Biochemist: The target is a GRAM domain-containing protein from Tumebacillus, possibly just one domain of it: MEDVLTSAGEQTLWSGLANRTQNAFRAVSGTLYLTNRKLSFVVHPFDSNVWGQNWSAELHEIKAVDLHPIDLKDLFGGGLRKRLRVEMVDGSVELFVVNHLERVIALLRQQIC

The starting design is a 68-residue minibinder: SFSAAELERALEMAIEILEKIGDRGQLERMYADVREFYRDTKREGDEEKAAVLERALDRLRELIARAQ

The two are predicted to dock like this:
């Protein structure tokens, strides 16, 4: 199964459990994978939420990654945790609760641009 | 950014919602998140927010104990 997520010449550099903010009232559980080509979130459908969706971005589609601070508007969506903020070149934003947030930010910054 | 008063109101509202739902798992998840925030807040020396978070932890602990 894990081999299906990786195309030829693509290597996973890091992976970890994550919660992706869906909206102010919900976050979905999954695994975040960083490869040499993309950042991918694979939802845990039977463990977290049948309505959760996978998400991915090629590294070149990511404009910046930052720490998103505690956000009282998202209390059920992960807002009581500092989150990984992924800003896309198209202006959209994704938020993930991850362990070792500062390390993940540093690693991602090495891989983008 | 937000004040300690804004934090207290937000937590009171959220905890009230979770109390009405009555789901132990959701209560435990909020407890874990508030605990991590409390630890960071203590480290940063924000005594007003830390007091708010400590009261929220106490309340969540009570609700978790009752949600068997």
């Amino acid at each position: 199964m894990e081999d299906v997520l990786t195309s030829a010449g693509e290597q996973t550099l890091w992976s970890g459990l994550a919660n992706r903010t869906q909206n102010a009232f919900r976050a979905v559980s999954g695994t975040l994978y960083l490869t040499n080509r993309k950042l991918s979130f694979v939802v845990h459908p039977f463990d977290s939420n049948v309505w959760g969706q996978n998400w991915s971005a090629e590294l070149h589609e990511i404009k910046a990654v930052d720490l998103h601070p505690i956000d009282l508007k998202d209390l059920f969506g992960g807002g009581l945790r500092k989150r990984l903020r992924v800003e896309m070149v198209d202006g959209s934003v994704e938020l993930f609760v991850v362990n070792h947030l500062e390390r993940v930010i540093a690693l991602l910054r090495q891989q983008i641009c | 950014s937000f004040s300690a008063a804004e934090l207290e109101r937000a937590l009171e509202m959220a905890i009230e919602i979770l109390e009405k739902i009555g789901d132990r798992g959701q209560l435990e998840r909020m407890y874990a998140d508030v605990r991590e925030f409390y630890r960071d807040t203590k480290r940063e020396g924000d005594e007003e927010k830390a007091a708010v978070l400590e009261r929220a932890l106490d309340r969540l602990r009570e609700l978790i104990a009752r949600a068997q």

Where do they meet?

Structural biologist: Every structure and outcome here is a prediction, with no measured affinity behind it. The binder's F2 and first two helices cover a hydrophobic patch formed by target I70, L72, F76 and L80. Beside it, binder D33 forms a salt bridge with target R81, and binder D40 and E44 pair with target K82.

Biochemist: What does D40->I do, in the binder's second helix?

Structural biologist: It scores below the starting design. The salt bridge to target K82 goes, isoleucine finds no lasting partner, and binder M30 loses target L80. An acid probably suits this positively charged edge better. We keep the start as the parent sequence, the best so far, on which each variant is built.

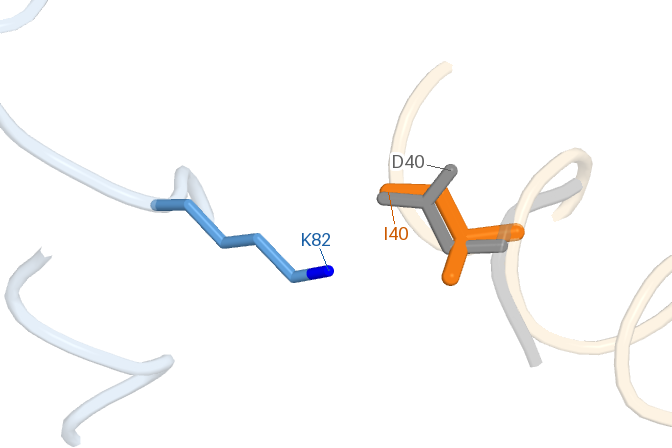
D40->I beside target K82, with the old side chain gray, the new one orange and target residues blue. The close-ups each come from a single predicted structure, whose polar contacts are dashed; the description keeps to bonds found in a majority of the models.

Biochemist: And L7->W, in the first helix?

Structural biologist: That scores far below the parent sequence. Leucine rests against target L72, whereas with tryptophan the binder cannot be placed reliably. The large ring may not fit.

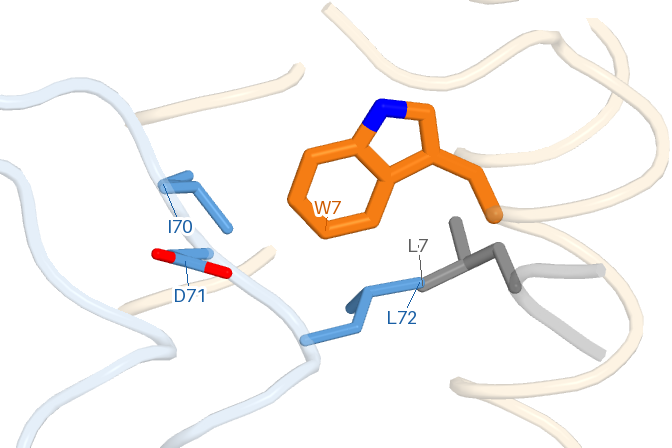
L7->W with target I70, D71 and L72.

Biochemist: How about R29->S/F37->E, both in the second helix?

Structural biologist: The pair scores far below, with no dependable binding arrangement. Binder R29 has no regular partner, but F37 lies against target I70 and L80. I suspect the charge introduced among those hydrocarbon side chains, though the substitutions aren't separated.

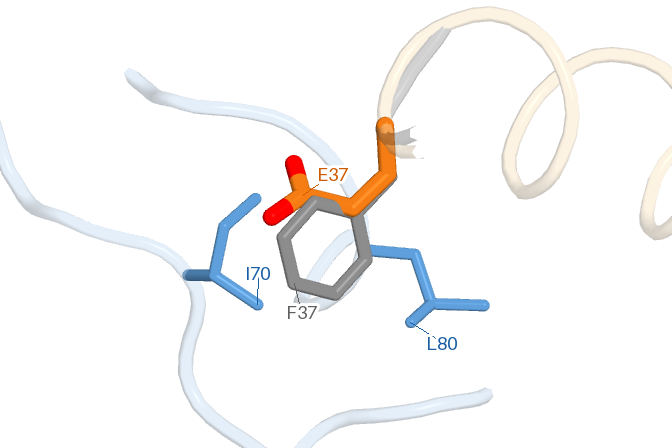
F37->E near target I70 and L80, with the variant superimposed on the earlier pose.

Biochemist: What about R29->I alone?

Structural biologist: It scores above and becomes the parent sequence. Neither arginine nor isoleucine holds a consistent contact with the target here, so the contacts don't explain the gain.

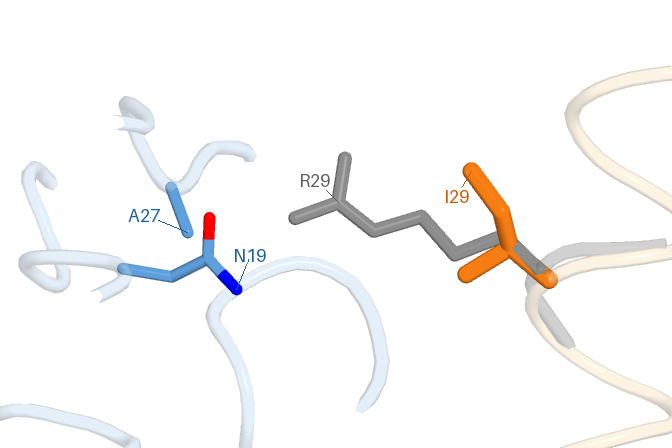
R29->I with target N19 and A27.

Biochemist: How does L7->R/A14->G fare, in the first helix?

Structural biologist: This variant scores far below, and its placement is uncertain. In the parent sequence, L7 grazes target L72 and A14 sits against target F76. Arginine brings charge to a nonpolar patch, while glycine removes a methyl group and tends to loosen helices. Either could be responsible.

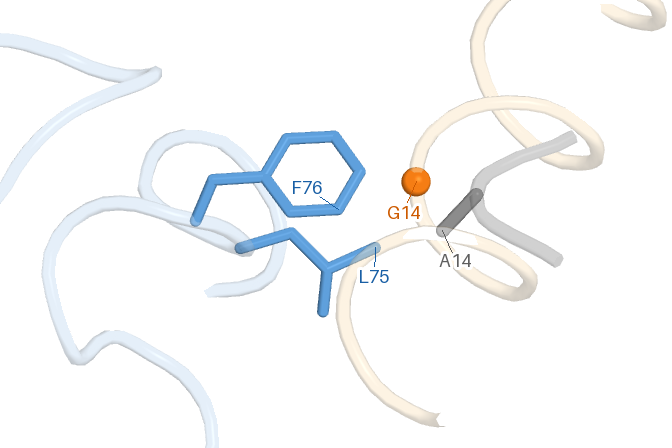
A14->G with target L75 and F76.

Biochemist: And E36->G/D40->E, in the second helix?

Structural biologist: Together they score above the parent sequence, and both are carried forward. Binder position 36 only brushes target R81, before and after, and position 40's by now faint contact with target K82 disappears. The binder shifts, however, bringing its A14 and M30 against target L75 and its I29 against target A27. That added packing may explain the gain, but I can't credit either substitution alone.

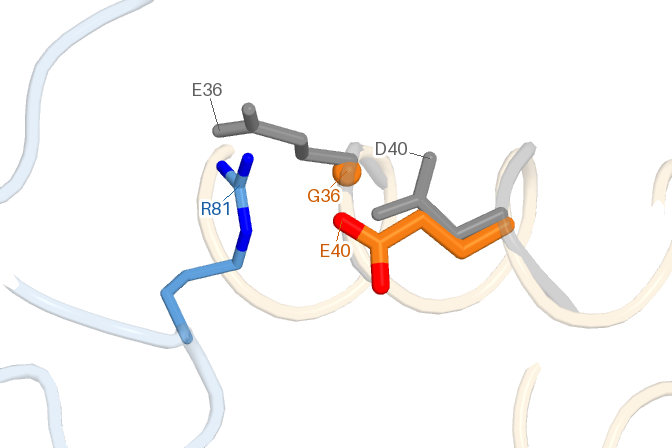
E36->G/D40->E near target R81, with the old binder superimposed on the new pose.

Biochemist: What happens with I29->Q?

Structural biologist: It scores far below, leaving no trustworthy model of the complex. Binder I29 now lies against A27 and V28 on a target strand. A polar amide is probably a poor substitute on that nonpolar surface.

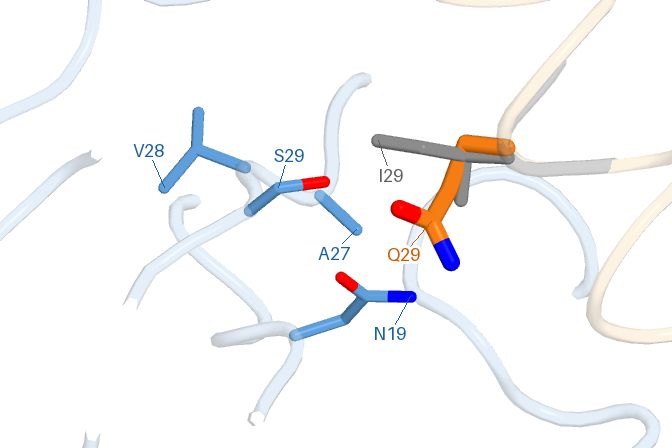
I29->Q near target N19, A27, V28 and S29, with the variant superimposed on the earlier pose.

Biochemist: And its neighbor, M30->F?

Structural biologist: That one scores below the parent sequence. Phenylalanine keeps methionine's contacts with target L75 and F76 and adds L80. But the binder moves: its D33 trades target R81 for L80, its A14 leaves target L75, and its I29 leaves target A27. The rigid ring seems to gain locally at the expense of the surrounding fit.

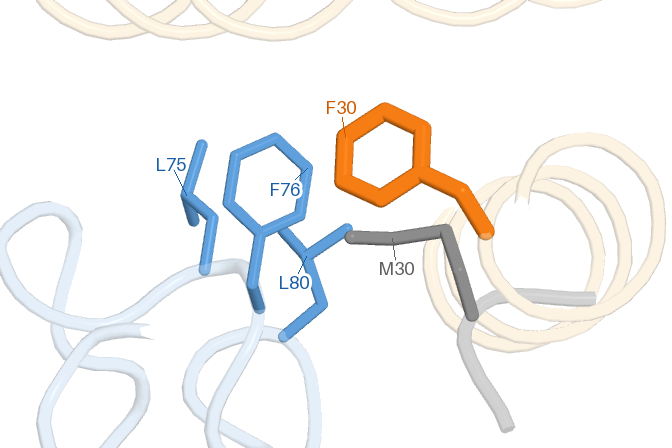
M30->F with target L75, F76 and L80.

Biochemist: What of A14->E/G36->I, one in each helix?

Structural biologist: The combination scores far below. Glutamate still meets target L75 and F76, isoleucine makes fuller contact with target R81, and binder E44 gains a salt bridge to target K82. Yet the binder shifts, and its I29, M30 and V34 lose target A27, L75 and L80, respectively. Burying an acid could be costly, as could the added bulk at 36.

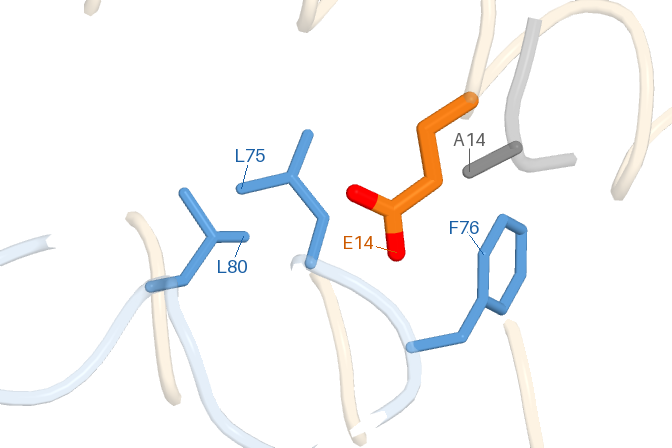
A14->E with target L75, F76 and L80.

Biochemist: How does L11->W do, in the first helix?

Structural biologist: It scores far below the parent sequence. Leucine lightly touches target L75 and L80, while tryptophan keeps neither. The binder repositions, its A14 and M30 losing target L75 and its I29 losing target A27. Evidently a light contact needn't mean spare room.

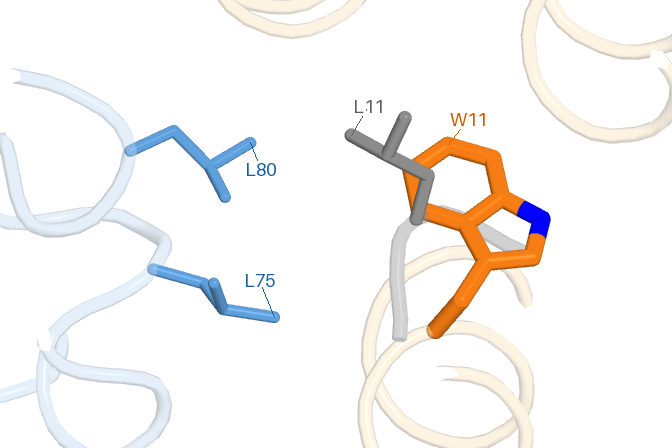
L11->W with target L75 and L80.

Biochemist: And F2->M/L7->R, near the binder's N-terminus?

Structural biologist: They score far below, with no reliable docking. F2, in a loop, covers target I70 and L72, and L7 skims target L72 and L80. Both variants containing R7 fare badly, which casts suspicion on its charge, but each includes another substitution. Losing the F2 ring may matter too.

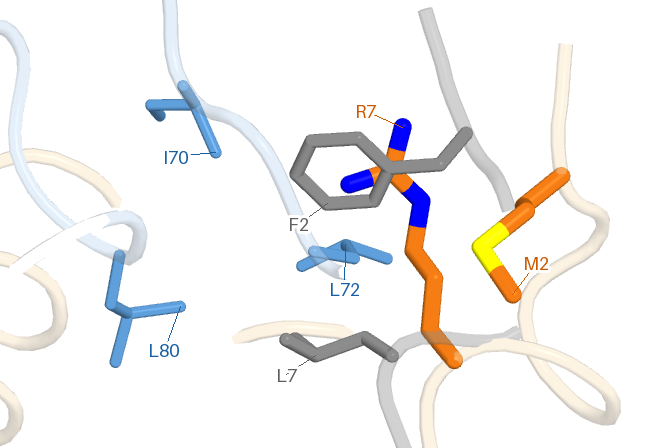
F2->M/L7->R near target I70, L72 and L80, with the variant superimposed on the earlier pose.

Biochemist: What about Q26->V, early in the second helix?

Structural biologist: Valine scores far below glutamine. Binder Q26 hydrogen-bonds to target R26 and lies against it, while valine is shorter, has no polar group and makes no lasting contact. Binder A14 and I29 also lose target L75 and A27, so the glutamine may anchor this end of the interface.

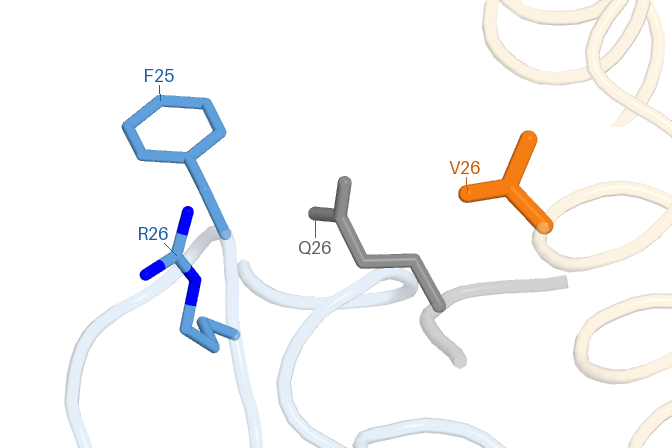
Q26->V with target F25 and R26.

Biochemist: And L11->E?

Structural biologist: This scores far below, and the binder has no well-defined position. A charge replaces the leucine next to target L75 and L80. Taken with the tryptophan result, that suggests binder position 11 needs a medium-sized hydrophobe, perhaps partly to support the binder's own fold.

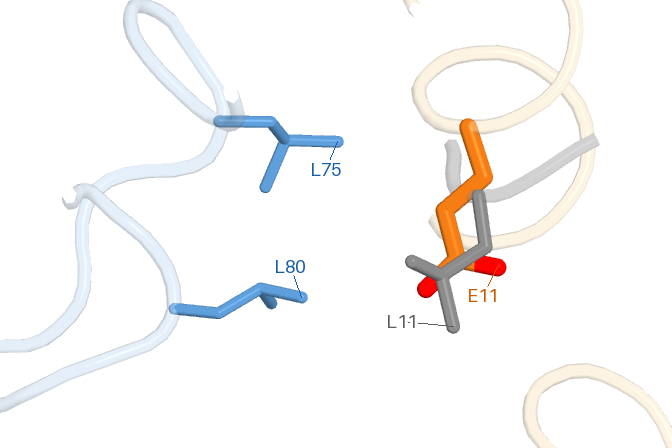
L11->E with target L75 and L80.

Biochemist: What does D33->E do, in the second helix?

Structural biologist: It scores far below the parent sequence, despite keeping the charge. Aspartate rests against target R81, whereas glutamate meets target L80 instead. Binder V34 loses that leucine, and binder A14 and I29 lose target L75 and A27. One extra methylene appears enough to disturb the packing.

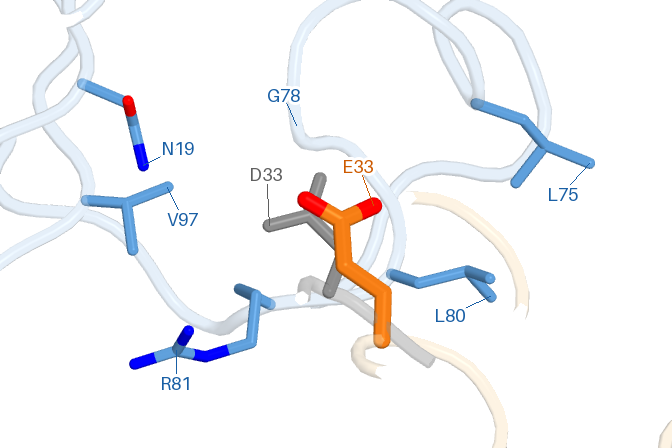
D33->E with target N19, L75, G78, L80, R81 and V97.

Biochemist: And E6->D/L18->V, in the first helix?

Structural biologist: That variant also scores far below. Binder position 6 still grazes target L72, and position 18 still meets target F76. Target L75 gains binder L11 but loses M30. Such modest changes hardly explain the drop, though both new residues are less favorable in helices.

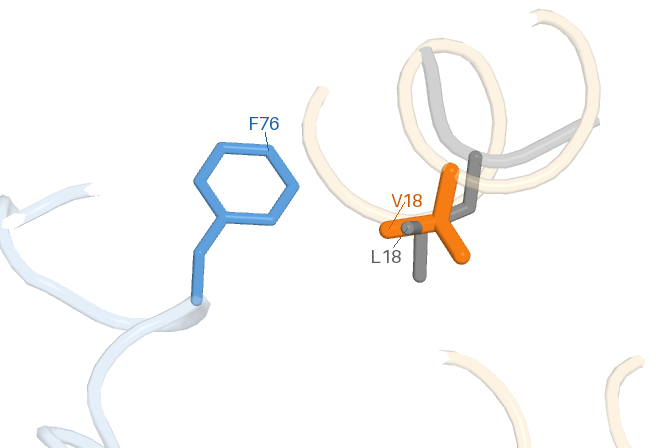
L18->V with target F76.

Biochemist: How about L27->I, in the second helix?

Structural biologist: It scores above the parent sequence and takes its place. Neither side chain has a steady partner on the target, and binder A14 even loses target L75. The contacts offer no explanation, though packing within the binder might.

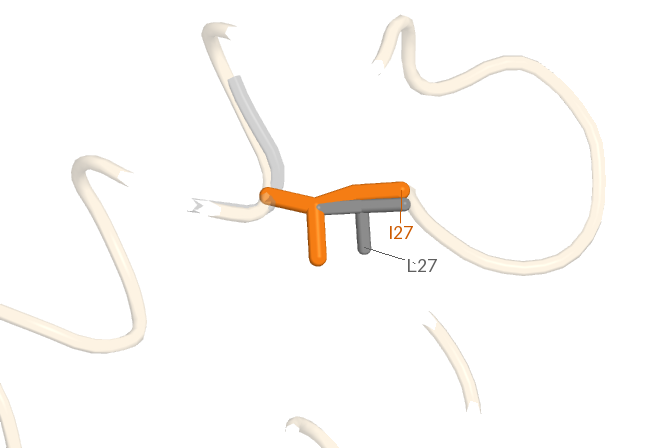
L27->I, with no target residue close enough to draw.

Biochemist: And A32->E, along the same helix?

Structural biologist: It scores below the new parent sequence. Alanine just reaches target R81, but glutamate makes no persistent contact, despite its complementary charge. Farther off, binder D23 loses its salt bridge to target R26, and binder Q26 loses both that arginine and a hydrogen bond to the target F25 backbone. Those losses may be the cost.

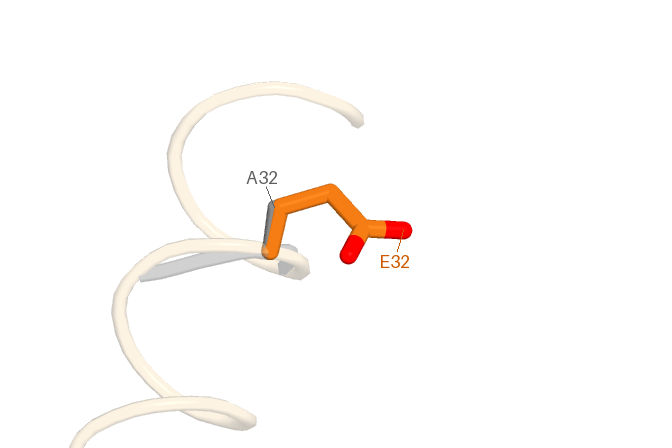
A32->E, with the old binder superimposed on the new pose and no target residue close enough to draw.

Biochemist: What does I29->Q do in this background?

Structural biologist: Again it scores far below. Binder I29 rests on target N19, A27 and V28, and glutamine holds none of them. The links from binder D23 and Q26 to target R26 and F25 vanish too, suggesting that the isoleucine helps seat its polar neighbors.

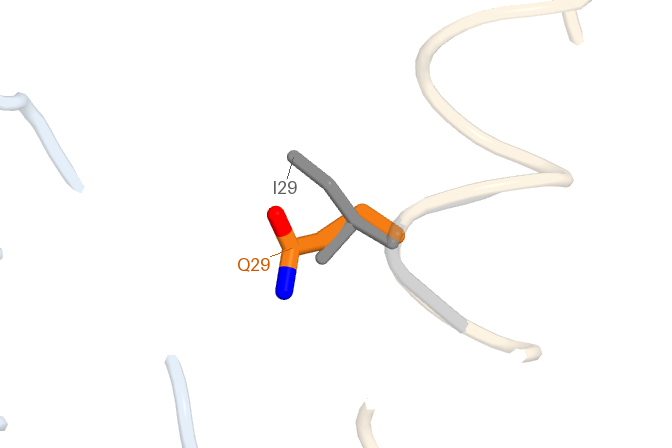
I29->Q, with the old binder superimposed on the new pose and no target residue close enough to draw.

Biochemist: And M30->F on this parent sequence?

Structural biologist: Here it scores far below. The ring again adds target L80 to L75 and F76, but binder D23 and Q26 lose their hold on target R26 and F25. Flexible methionine seems to let the hydrophobic and polar contacts coexist.

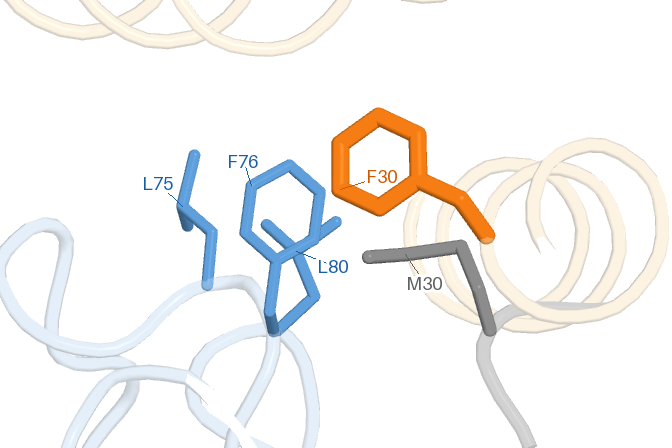
M30->F with target L75, F76 and L80.

Biochemist: Which design is best overall?

Structural biologist: The one carrying L27->I/R29->I/E36->G/D40->E. It scores far above the start, with a confidently predicted interface: SFSAAELERALEMAIEILEKIGDRGQIEIMYADVRGFYRETKREGDEEKAAVLERALDRLRELIARAQ

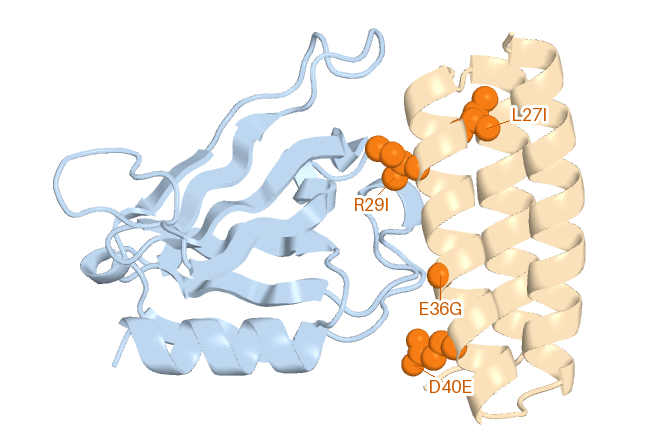
The final complex, with the target pale blue, the binder pale orange and side chains that differ from the start as orange spheres.

Biochemist: So what does this target want from a binder?

Structural biologist: The predictions favor closely fitted nonpolar side chains over its hydrophobic patch. Binder F2 and A10 cover target L72, F2 and F37 meet target I70, and V34 and F37 meet target L80. Binder A14, I17, L18 and M30 surround target F76, with the methionine also reaching target L75. Binder position 29 suits isoleucine, against target N19, A27 and V28.

At the rim, they favor precisely placed polar groups: binder D23 paired with target R26, Q26 bonded to the target F25 backbone, and a short aspartate at 33 against target R81. The starting salt bridges to target K82 appear dispensable.

They disfavor bulky rings at binder positions 7, 11 and 30, charge at 11, glutamine at 29, valine at 26 and glutamate at 32 or 33. Charge at 7, 14 or 37 is suspect too, though seen only in paired substitutions. Above all, a new contact tends not to pay when neighboring ones are lost.